Target, acyl carrier protein from Corynebacterium: MANDTTGISESAKQKLAAAMGGNAAQTSDAKAPESTEERVVSIVEDATGISREEISPKSSLDEDLSVDSLTLVDIAVRLEEEFNVEIEDEAINKIATVGQLVKLVEMRIS

Starting antibody Fv: VH: EVQLVESGGGLIQPGGSLRLSCAASGLTLSDYLMSWVRQAPGKGLEWVSVLYRDGNTYYAGSVKGRFTISRDNSKNTLYLQMNSLRAEDTAVYYCARPFYGSALAVWGQGTTVTVSS VL: DIQMTQSPSSLSASVGDRVTITCRASQSIKDKLNWYQQKPGKAPKLLIYAADYLQSGVPSRFSGSGSGTDFTLTISSLQPEDFATYYCQQYNNRRSWTFGPGTKVDIK

Predicted structure:
């Protein structure tokens, strides 16, 4: 498998690594374990272009971070890939803040 | 697995210079703002400096003009260059990184700087 | 510059007691306040961020409240491992962060 990041998502890489090992083996592209919260914030940062030092759990996705419907779906897809979970449209559309988004992900990981 | 390890502390005379290092493992320093915080013996925490991701740096008034925060991405290491050291700079120096805003979630164990004749 | 004060400067309490520590800013810092715990000889540990959000791995007996200028850290049932000094920290001014002077908690 070529490590061409334009052709392969991060979720696909993580899923492949998990399937091969049974326990996750770190790849050269995987960061050291960050908390779930930190990983969610990284995705929000990447999707919005807003630096993490300007993000808080009280940040409104709409009002503070200018996340529209399309960006919210993009965030949901990135989270599904990162954590190997499913996030329904109904669930993601109820999320108003970064803190709520973190809680949603935490509930799905268990 | 995430660690910050400070080094470079020691005994130095007033007017001298030291460079502190903060080596990171388990994280990429350039993804975060980074900060130095110090604590004089028997005293509270004092913020020293911050380096933001965009390259902007800021310093406490007590060290501005004497201290310089910097980063070497190839070594994944943060630095604090300390010049014109004074007795008042005697402290344990911590490096730290946040995750939200400036909430310092990861700290090193500190390195001790003693400025004395 | 934003000055931070804490009250009390020190206290002694028994295991099981409810402990309350206050932090006051000289001007509004909104909710941009963090709380840290520091045990002797150790680096500080983040407890609370954004005034009232509990850091991962911190026991639920810790809670934060407040906004503007007045903030409170509460330990609902003090445990022996809570012997430490507690610091608040503002970051509303991104060019100049400020820690409070600390509150030392001794366990009887």
């Amino acid at each position: 498998m070529a490590n061409d990041t334009t052709g392969i998502s991060e979720s696909a890489k993580q899923k492949l690594a998990a399937a091969m090992g049974g326990n996750a083996a770190q790849t050269s592209d995987a960061k050291a374990p960050e908390s779930t919260e930190e990983r969610v914030v990284s995705i929000v940062e990447d999707a919005t272009g807003i630096s993490r030092e300007e993000i808080s759990p009280k940040s409104s996705l709409d009002e503070d971070l200018s996340v529209d419907s399309l960006t919210l779906v993009d965030i949901a897809v990135r989270l599904e890939e990162e954590f190997n979970v499913e996030i329904e449209d109904e669930a993601i559309n109820k999320i108003a803040t970064v803190g709520q988004l973190v809680k949603l992900v935490e509930m799905r990981i268990s | 697995e995430v660690q910050l390890v400070e080094s470079g502390g020691g005994l130095i005379q007033p007017g001298g210079s030291l460079r502190l290092s903060c080596a990171a493992s388990g994280l990429t320093l350039s993804d975060y703002l980074m900060s130095w915080v110090r604590q004089a013996p028997g005293k509270g925490l004092e913020w020293v400096s911050v380096l933001y991701r965009d390259g902007n740096t800021y310093y406490a008034g007590s060290v501005k003009g004497r201290f310089t925060i910097s980063r070497d991405n190839s070594k994944n290491t943060l630095y604090l260059q300390m010049n014109s050291l004074r007795a008042e700079d005697t402290a344990v120096y911590y490096c730290a990184r946040p995750f939200y805003g400036s909430a310092l979630a990861v700290w090193g164990q500190g390195t001790t700087v003693t400025v004395s004749s | 510059d934003i000055q931070m004060t804490q009250s009390p400067s020190s206290l002694s309490a028994s295991v099981g007691d409810r402990v309350t520590i206050t932090c006051r800013a000289s001007q509004s810092i909104k909710d941009k306040l963090n709380w840290y715990q520091q045990k002797p000889g150790k680096a500080p540990k983040l407890l609370i961020y954004a005034a009232d959000y509990l850091q991962s791995g911190v026991p639920s007996r810790f809670s934060g409240s407040g906004s503007g200028t007045d903030f409170t850290l509460t330990i609902s049932s003090l445990q022996p491992e809570d012997f430490a000094t507690y610091y608040c920290q503002q970051y509303n001014n991104r060019r100049s962060w400020t820690f409070g002077p600390g509150t030392k908690v001794d366990i009887k």

The site is a largely acidic patch, taking in helical residues such as Glu37, Glu38, Val41 and Arg52, plus loop residues Pro33, Glu34 and Ile55 through Lys58. Antibody residues are labelled HC (heavy chain) or LC (light chain) and numbered sequentially along each chain; unlabelled residues are the target's. None of these antibodies was made or tested, so all structures and binding effects are predictions.

## Round 1: HC Tyr100

With glutamine in place of HC Tyr100, in CDR-H3, predicted affinity was lower than that of the starting design, which remained the current lead. Neither could be placed reliably on the target, so no contact explained the drop.

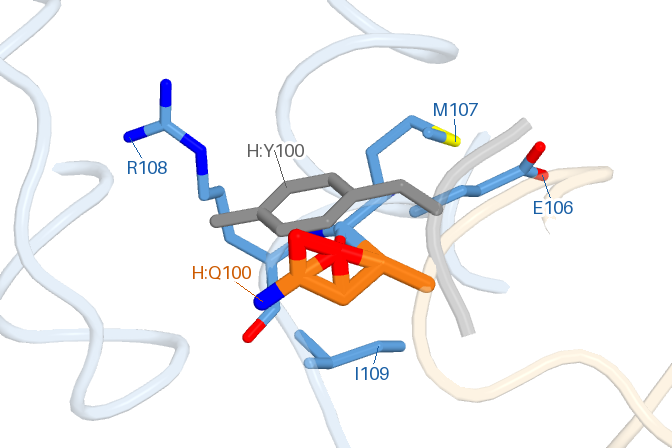
Glutamine in place of HC Tyr100 near Glu106 through Ile109, with the old binder overlaid on the new pose (old side chain gray, new orange, target residues blue). Here and below, any dashes link polar atoms that lie close in one sampled model; only those that persist from model to model count as bonds in the text.

## Round 2: LC Tyr49

Lysine in place of LC Tyr49, a framework residue, made the modelled binder stickier and became the current lead. The previously uncertain complex now had a defined arrangement, with the lysine forming a salt bridge to Glu37 and resting against Pro57. A positive charge probably helped anchor the antibody on this acidic surface.

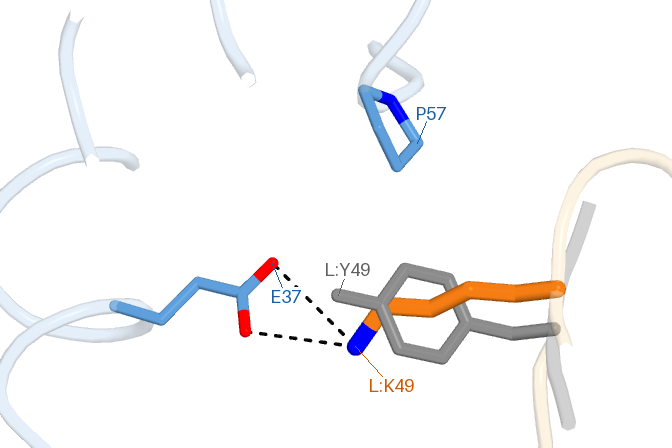
Lysine in place of LC Tyr49, with Glu37 and Pro57.

## Round 3: HC Tyr100

Swapping in valine in place of HC Tyr100 left a much weaker predicted binder. In the current lead, the tyrosine hydrogen-bonded to Glu37 and lay against Glu37, Val41, Arg52, Ile55, Ser56 and Pro57. Valine was presumably too short to span that surface, and the variant found no dependable binding position.

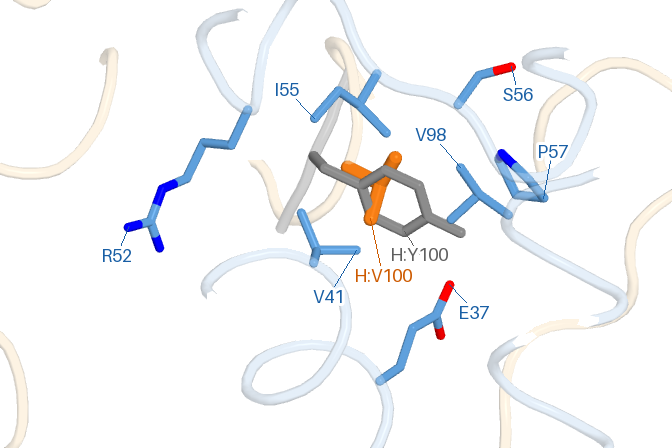
Valine in place of HC Tyr100, with Glu37, Val41, Arg52 and Ile55 through Pro57.

## Round 4: LC Lys49

As for arginine in place of LC Lys49, it was predicted to bind about as tightly as the current lead, so lysine stayed. The antibody moved and the Pro57 contact disappeared, but the Glu37 salt bridge survived. The charge apparently mattered more than the side chain carrying it.

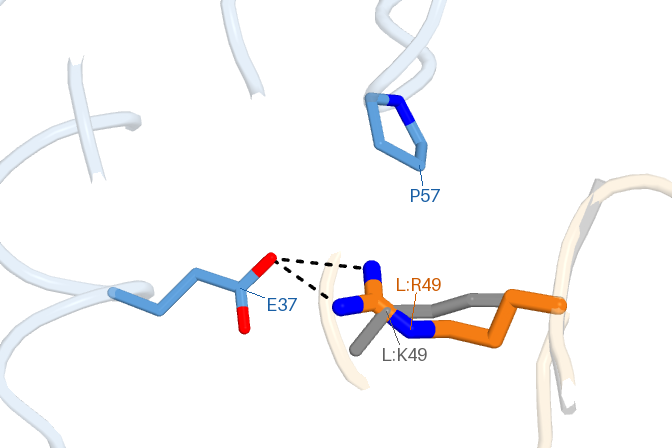
Arginine in place of LC Lys49, with Glu37 and Pro57.

## Round 5: HC Asp31

In the models, leucine in place of HC Asp31, in CDR-H1, bound about as favorably as the current lead and was not kept. The aspartate's salt bridge to Lys31 gave way to a glancing contact with Arg52, and as the antibody repositioned, HC Arg53 lost its salt bridge to Glu53. Neither ion pair seemed essential.

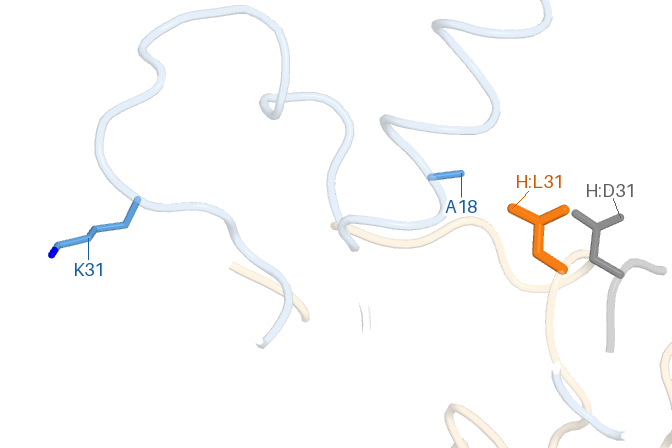
Leucine in place of HC Asp31, with Ala18 and Lys31.

## Round 6: HC Tyr100

Proline in place of HC Tyr100 pushed predicted binding sharply downward. The tyrosine's Glu37 hydrogen bond and broad contact surface gave way to an uncertain complex. Proline has neither the reach nor the hydroxyl, and may also have distorted the loop.

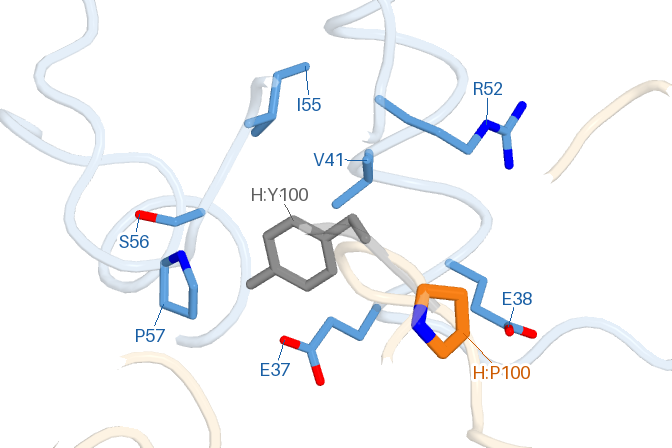
Proline in place of HC Tyr100, overlaid on the earlier design's pose, with Glu37, Glu38, Val41, Arg52 and Ile55 through Pro57.

## Round 7: HC Tyr100

With phenylalanine in place of HC Tyr100, computed affinity fell below the current lead's, and the binding position again became unreliable. This substitution kept the ring and removed only the hydroxyl, suggesting that the hydrogen bond to Glu37 helped hold the tyrosine in position.

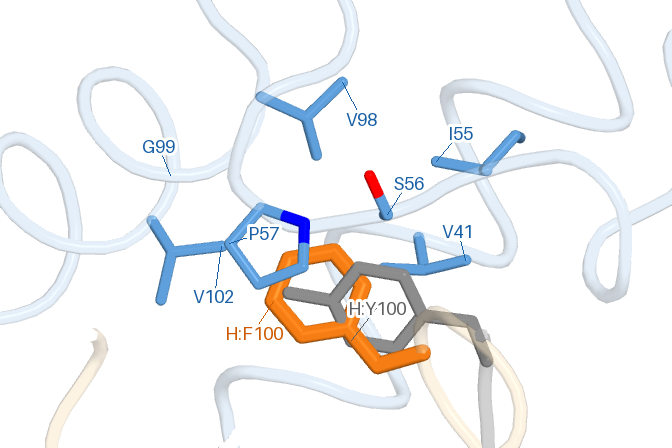
Phenylalanine in place of HC Tyr100, with Val41, Ile55 through Pro57, Val98, Gly99 and Val102.

## Round 8: HC Tyr100

Glutamine in place of HC Tyr100, now alongside LC Lys49, made the modelled binder far less sticky. No trustworthy arrangement emerged. Glutamine can donate hydrogen bonds, but probably could not replace the ring's broad contact with Val41, Ile55 and their neighbors.

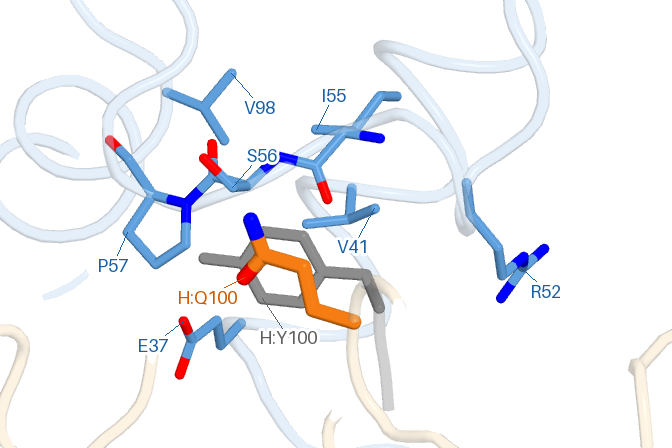
Glutamine in place of HC Tyr100, overlaid on the earlier design's pose, with Glu37, Val41, Arg52 and Ile55 through Pro57.

## Round 9: HC Tyr32

Putting phenylalanine in place of HC Tyr32, in CDR-H1, left a roughly equal predicted binder, and the current lead stood. The hydrogen bond to Glu34 went, and the ring met Arg52 as the antibody resettled. The HC Val2 contact with Pro33 and the HC Arg53 salt bridge to Glu53 also went. This hydroxyl appeared dispensable.

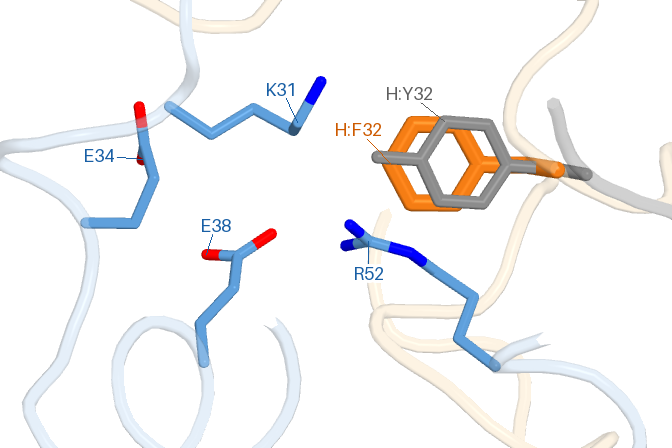
Phenylalanine in place of HC Tyr32, with Lys31, Glu34, Glu38 and Arg52.

## Round 10: HC Asp31

Phenylalanine in place of HC Asp31 was expected to bind much like the current lead and was not adopted. The antibody moved, the Lys31 salt bridge was lost, and the ring only grazed Arg52. Like leucine, it seemed to find little to grip.

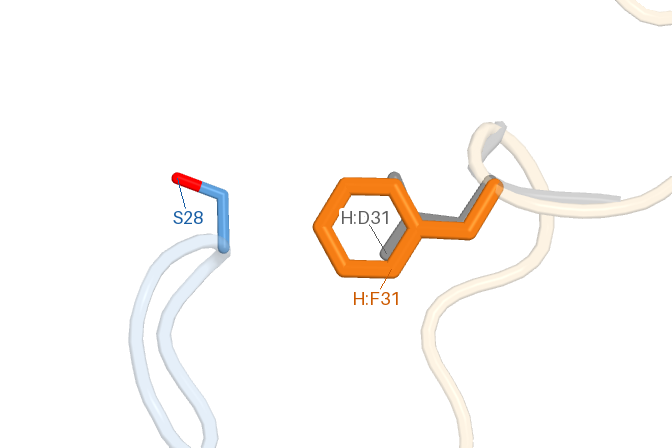
Phenylalanine in place of HC Asp31, with the old binder overlaid on the new pose and Ser28 drawn.

## Round 11: HC Gly101

In the modelled complex, leucine in place of HC Gly101, in CDR-H3, bound far more favorably and became the current lead. Glycine had made a backbone-to-backbone hydrogen bond with Ile55; leucine instead nestled against Ser56 and Pro57, probably covering surface that glycine could not.

The antibody also reseated, which may have contributed. HC Phe99 left Glu37 and gained Ser42 and Arg52, while LC Lys49 lost contact with Pro57 and LC Tyr53 with Gly99.

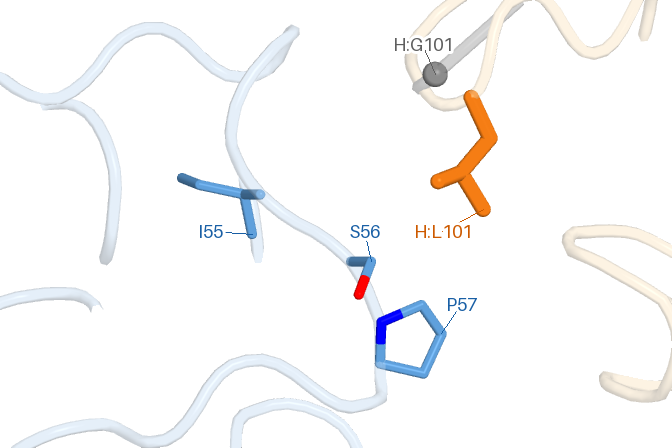
Leucine in place of HC Gly101, with the old binder overlaid on the new pose, beside Ile55, Ser56 and Pro57.

## Round 12: LC Tyr53

Phenylalanine in place of LC Tyr53, in CDR-L2, moved predicted binding downward, so tyrosine stayed. Both rings sat against Glu37 and Pro57, leaving the cost of removing the hydroxyl unexplained by the contacts.

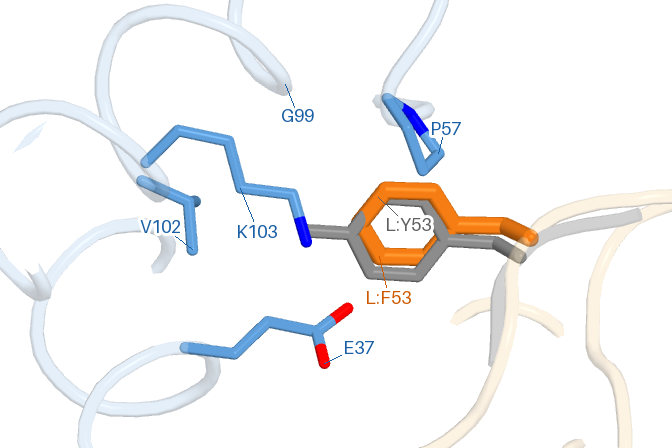
Phenylalanine in place of LC Tyr53, with Glu37, Pro57, Gly99, Val102 and Lys103.

## Round 13: HC Phe99

With valine in place of HC Phe99, in CDR-H3, predicted affinity was far below the current lead's. The ring had stretched across Glu34, Glu38, Val41, Ser42 and Arg52, whereas valine reached only Glu38. In the altered arrangement, HC Tyr32 met Arg52, and HC Arg53 traded its Arg52 contact for contact and a backbone hydrogen bond with Glu53. These apparently could not make up for the ring.

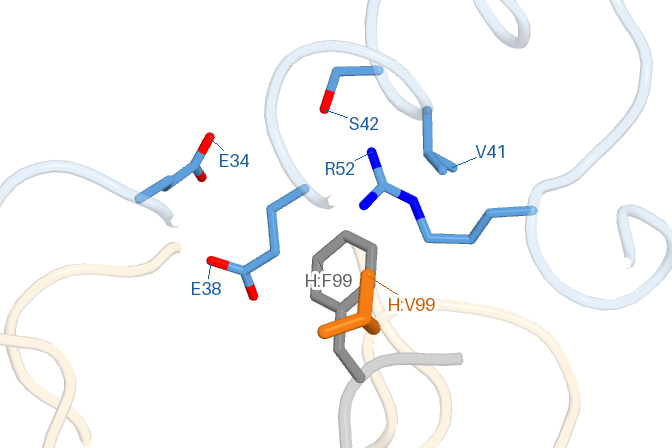
Valine in place of HC Phe99, with Glu34, Glu38, Val41, Ser42 and Arg52.

## Round 14: HC Arg97

Lysine in place of HC Arg97, in CDR-H3, made the modelled binder less sticky and was dropped. Arginine had formed a salt bridge with Glu38 and a hydrogen bond to the Pro33 backbone. The antibody moved, and lysine held no lasting target contact. Charge alone seemed insufficient, perhaps because arginine reaches farther and can donate hydrogen bonds in several directions.

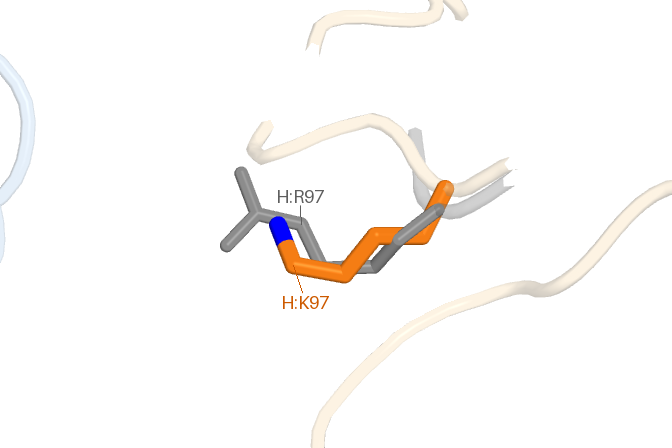
Lysine in place of HC Arg97, with the old binder overlaid on the new pose and no target residue close enough to draw.

## Round 15: HC Tyr32

Swapping in serine in place of HC Tyr32 left a binder predicted to be about as strong, and the current lead was unchanged. Tyrosine had both touched and hydrogen-bonded to Glu34; serine made no persistent contact, and HC Phe99 slipped off Ser42 as the complex adjusted. Together with round 9, this suggested that neither ring nor hydroxyl contributed much.

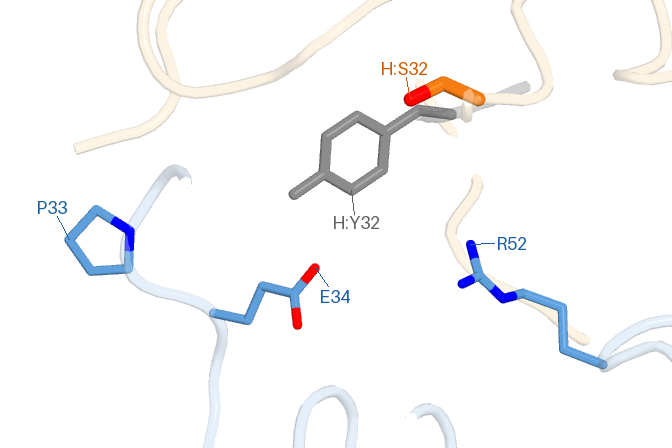
Serine in place of HC Tyr32, with Pro33, Glu34 and Arg52.

## Round 16: HC Tyr100

Phenylalanine in place of HC Tyr100, this time with HC Leu101 present, was predicted to bind far more loosely than the current lead. Without the hydroxyl that bonded to Glu37, the antibody again could not be placed with confidence. The neighboring leucine apparently could not compensate.

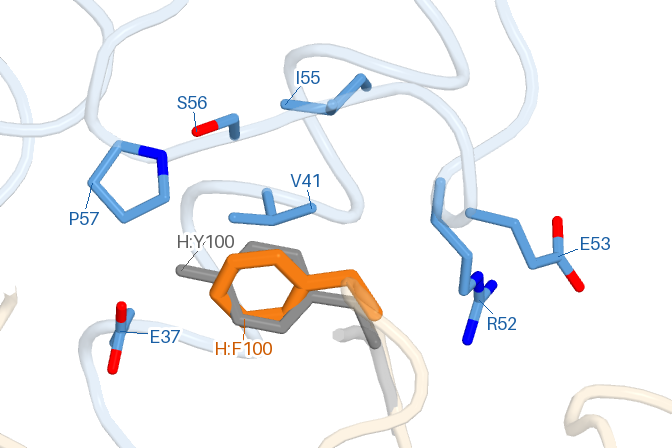
Phenylalanine in place of HC Tyr100, with Glu37, Val41, Arg52, Glu53 and Ile55 through Pro57.

## Round 17: HC Pro98

In the models, isoleucine in place of HC Pro98, in CDR-H3, bound more favorably and became the current lead. Neither residue touched the target consistently, but the antibody repositioned and HC Arg53 gained a hydrogen bond to Ser51. The benefit was probably indirect, perhaps from letting the loop relax.

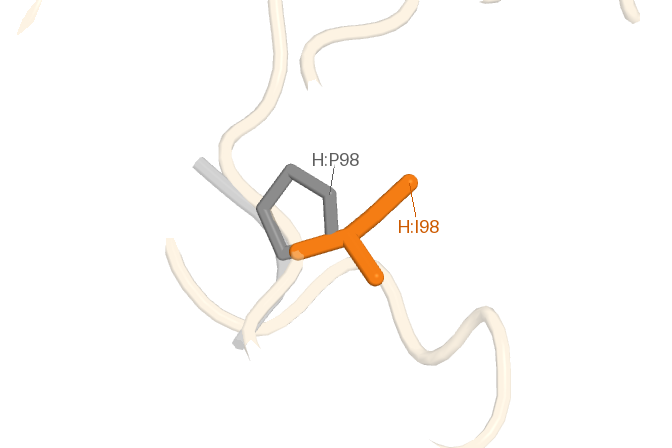
Isoleucine in place of HC Pro98, with no target residue close enough to draw.

## The resulting design

The best design overall carried LC Lys49, HC Leu101 and HC Ile98. It was predicted to bind far better than the start, with a confidently modelled interface.

Final sequence: VH: EVQLVESGGGLIQPGGSLRLSCAASGLTLSDYLMSWVRQAPGKGLEWVSVLYRDGNTYYAGSVKGRFTISRDNSKNTLYLQMNSLRAEDTAVYYCARIFYLSALAVWGQGTTVTVSS VL: DIQMTQSPSSLSASVGDRVTITCRASQSIKDKLNWYQQKPGKAPKLLIKAADYLQSGVPSRFSGSGSGTDFTLTISSLQPEDFATYYCQQYNNRRSWTFGPGTKVDIK

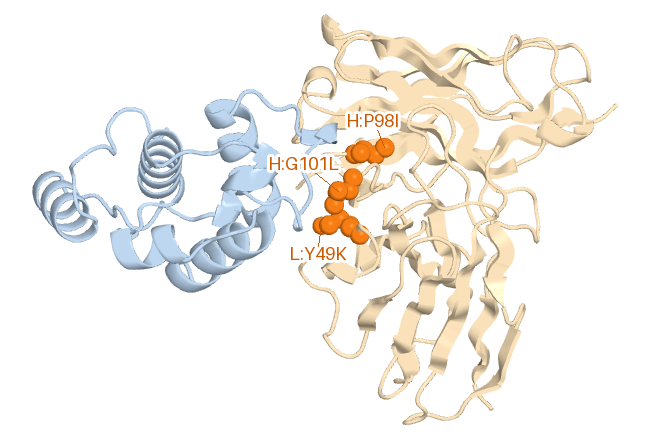
The whole final complex, with the target pale blue, the binder pale orange and side chains that differ from the start as orange spheres.

## What this target wants

The predictions favor an interface built around CDR-H3: a large ring at HC 99 across Glu38, Val41 and Arg52, tyrosine at HC 100 to hydrogen-bond with Glu37 and cover Val41, Ile55 and Pro57, and a hydrophobic side chain such as leucine at HC 101 against Ser56 and Pro57. They also prefer isoleucine to proline at HC 98, and tyrosine to phenylalanine at LC 53.

The acidic helix favors positive partners: lysine or arginine at LC 49 for Glu37, and arginine at HC 97 for Glu38. The final model also paired HC Arg53 with Glu45 and Glu53, despite the nearby positive Arg52, and LC Asp31 and LC Asp52 with Lys58, though these binder positions were never varied.

HC 31 and HC 32 tolerated substitution without predicted gain. The predictions argue most strongly against shrinking HC Phe99 or replacing HC Tyr100, and even conservative substitutions at HC Arg97 and LC Tyr53 carried a predicted cost.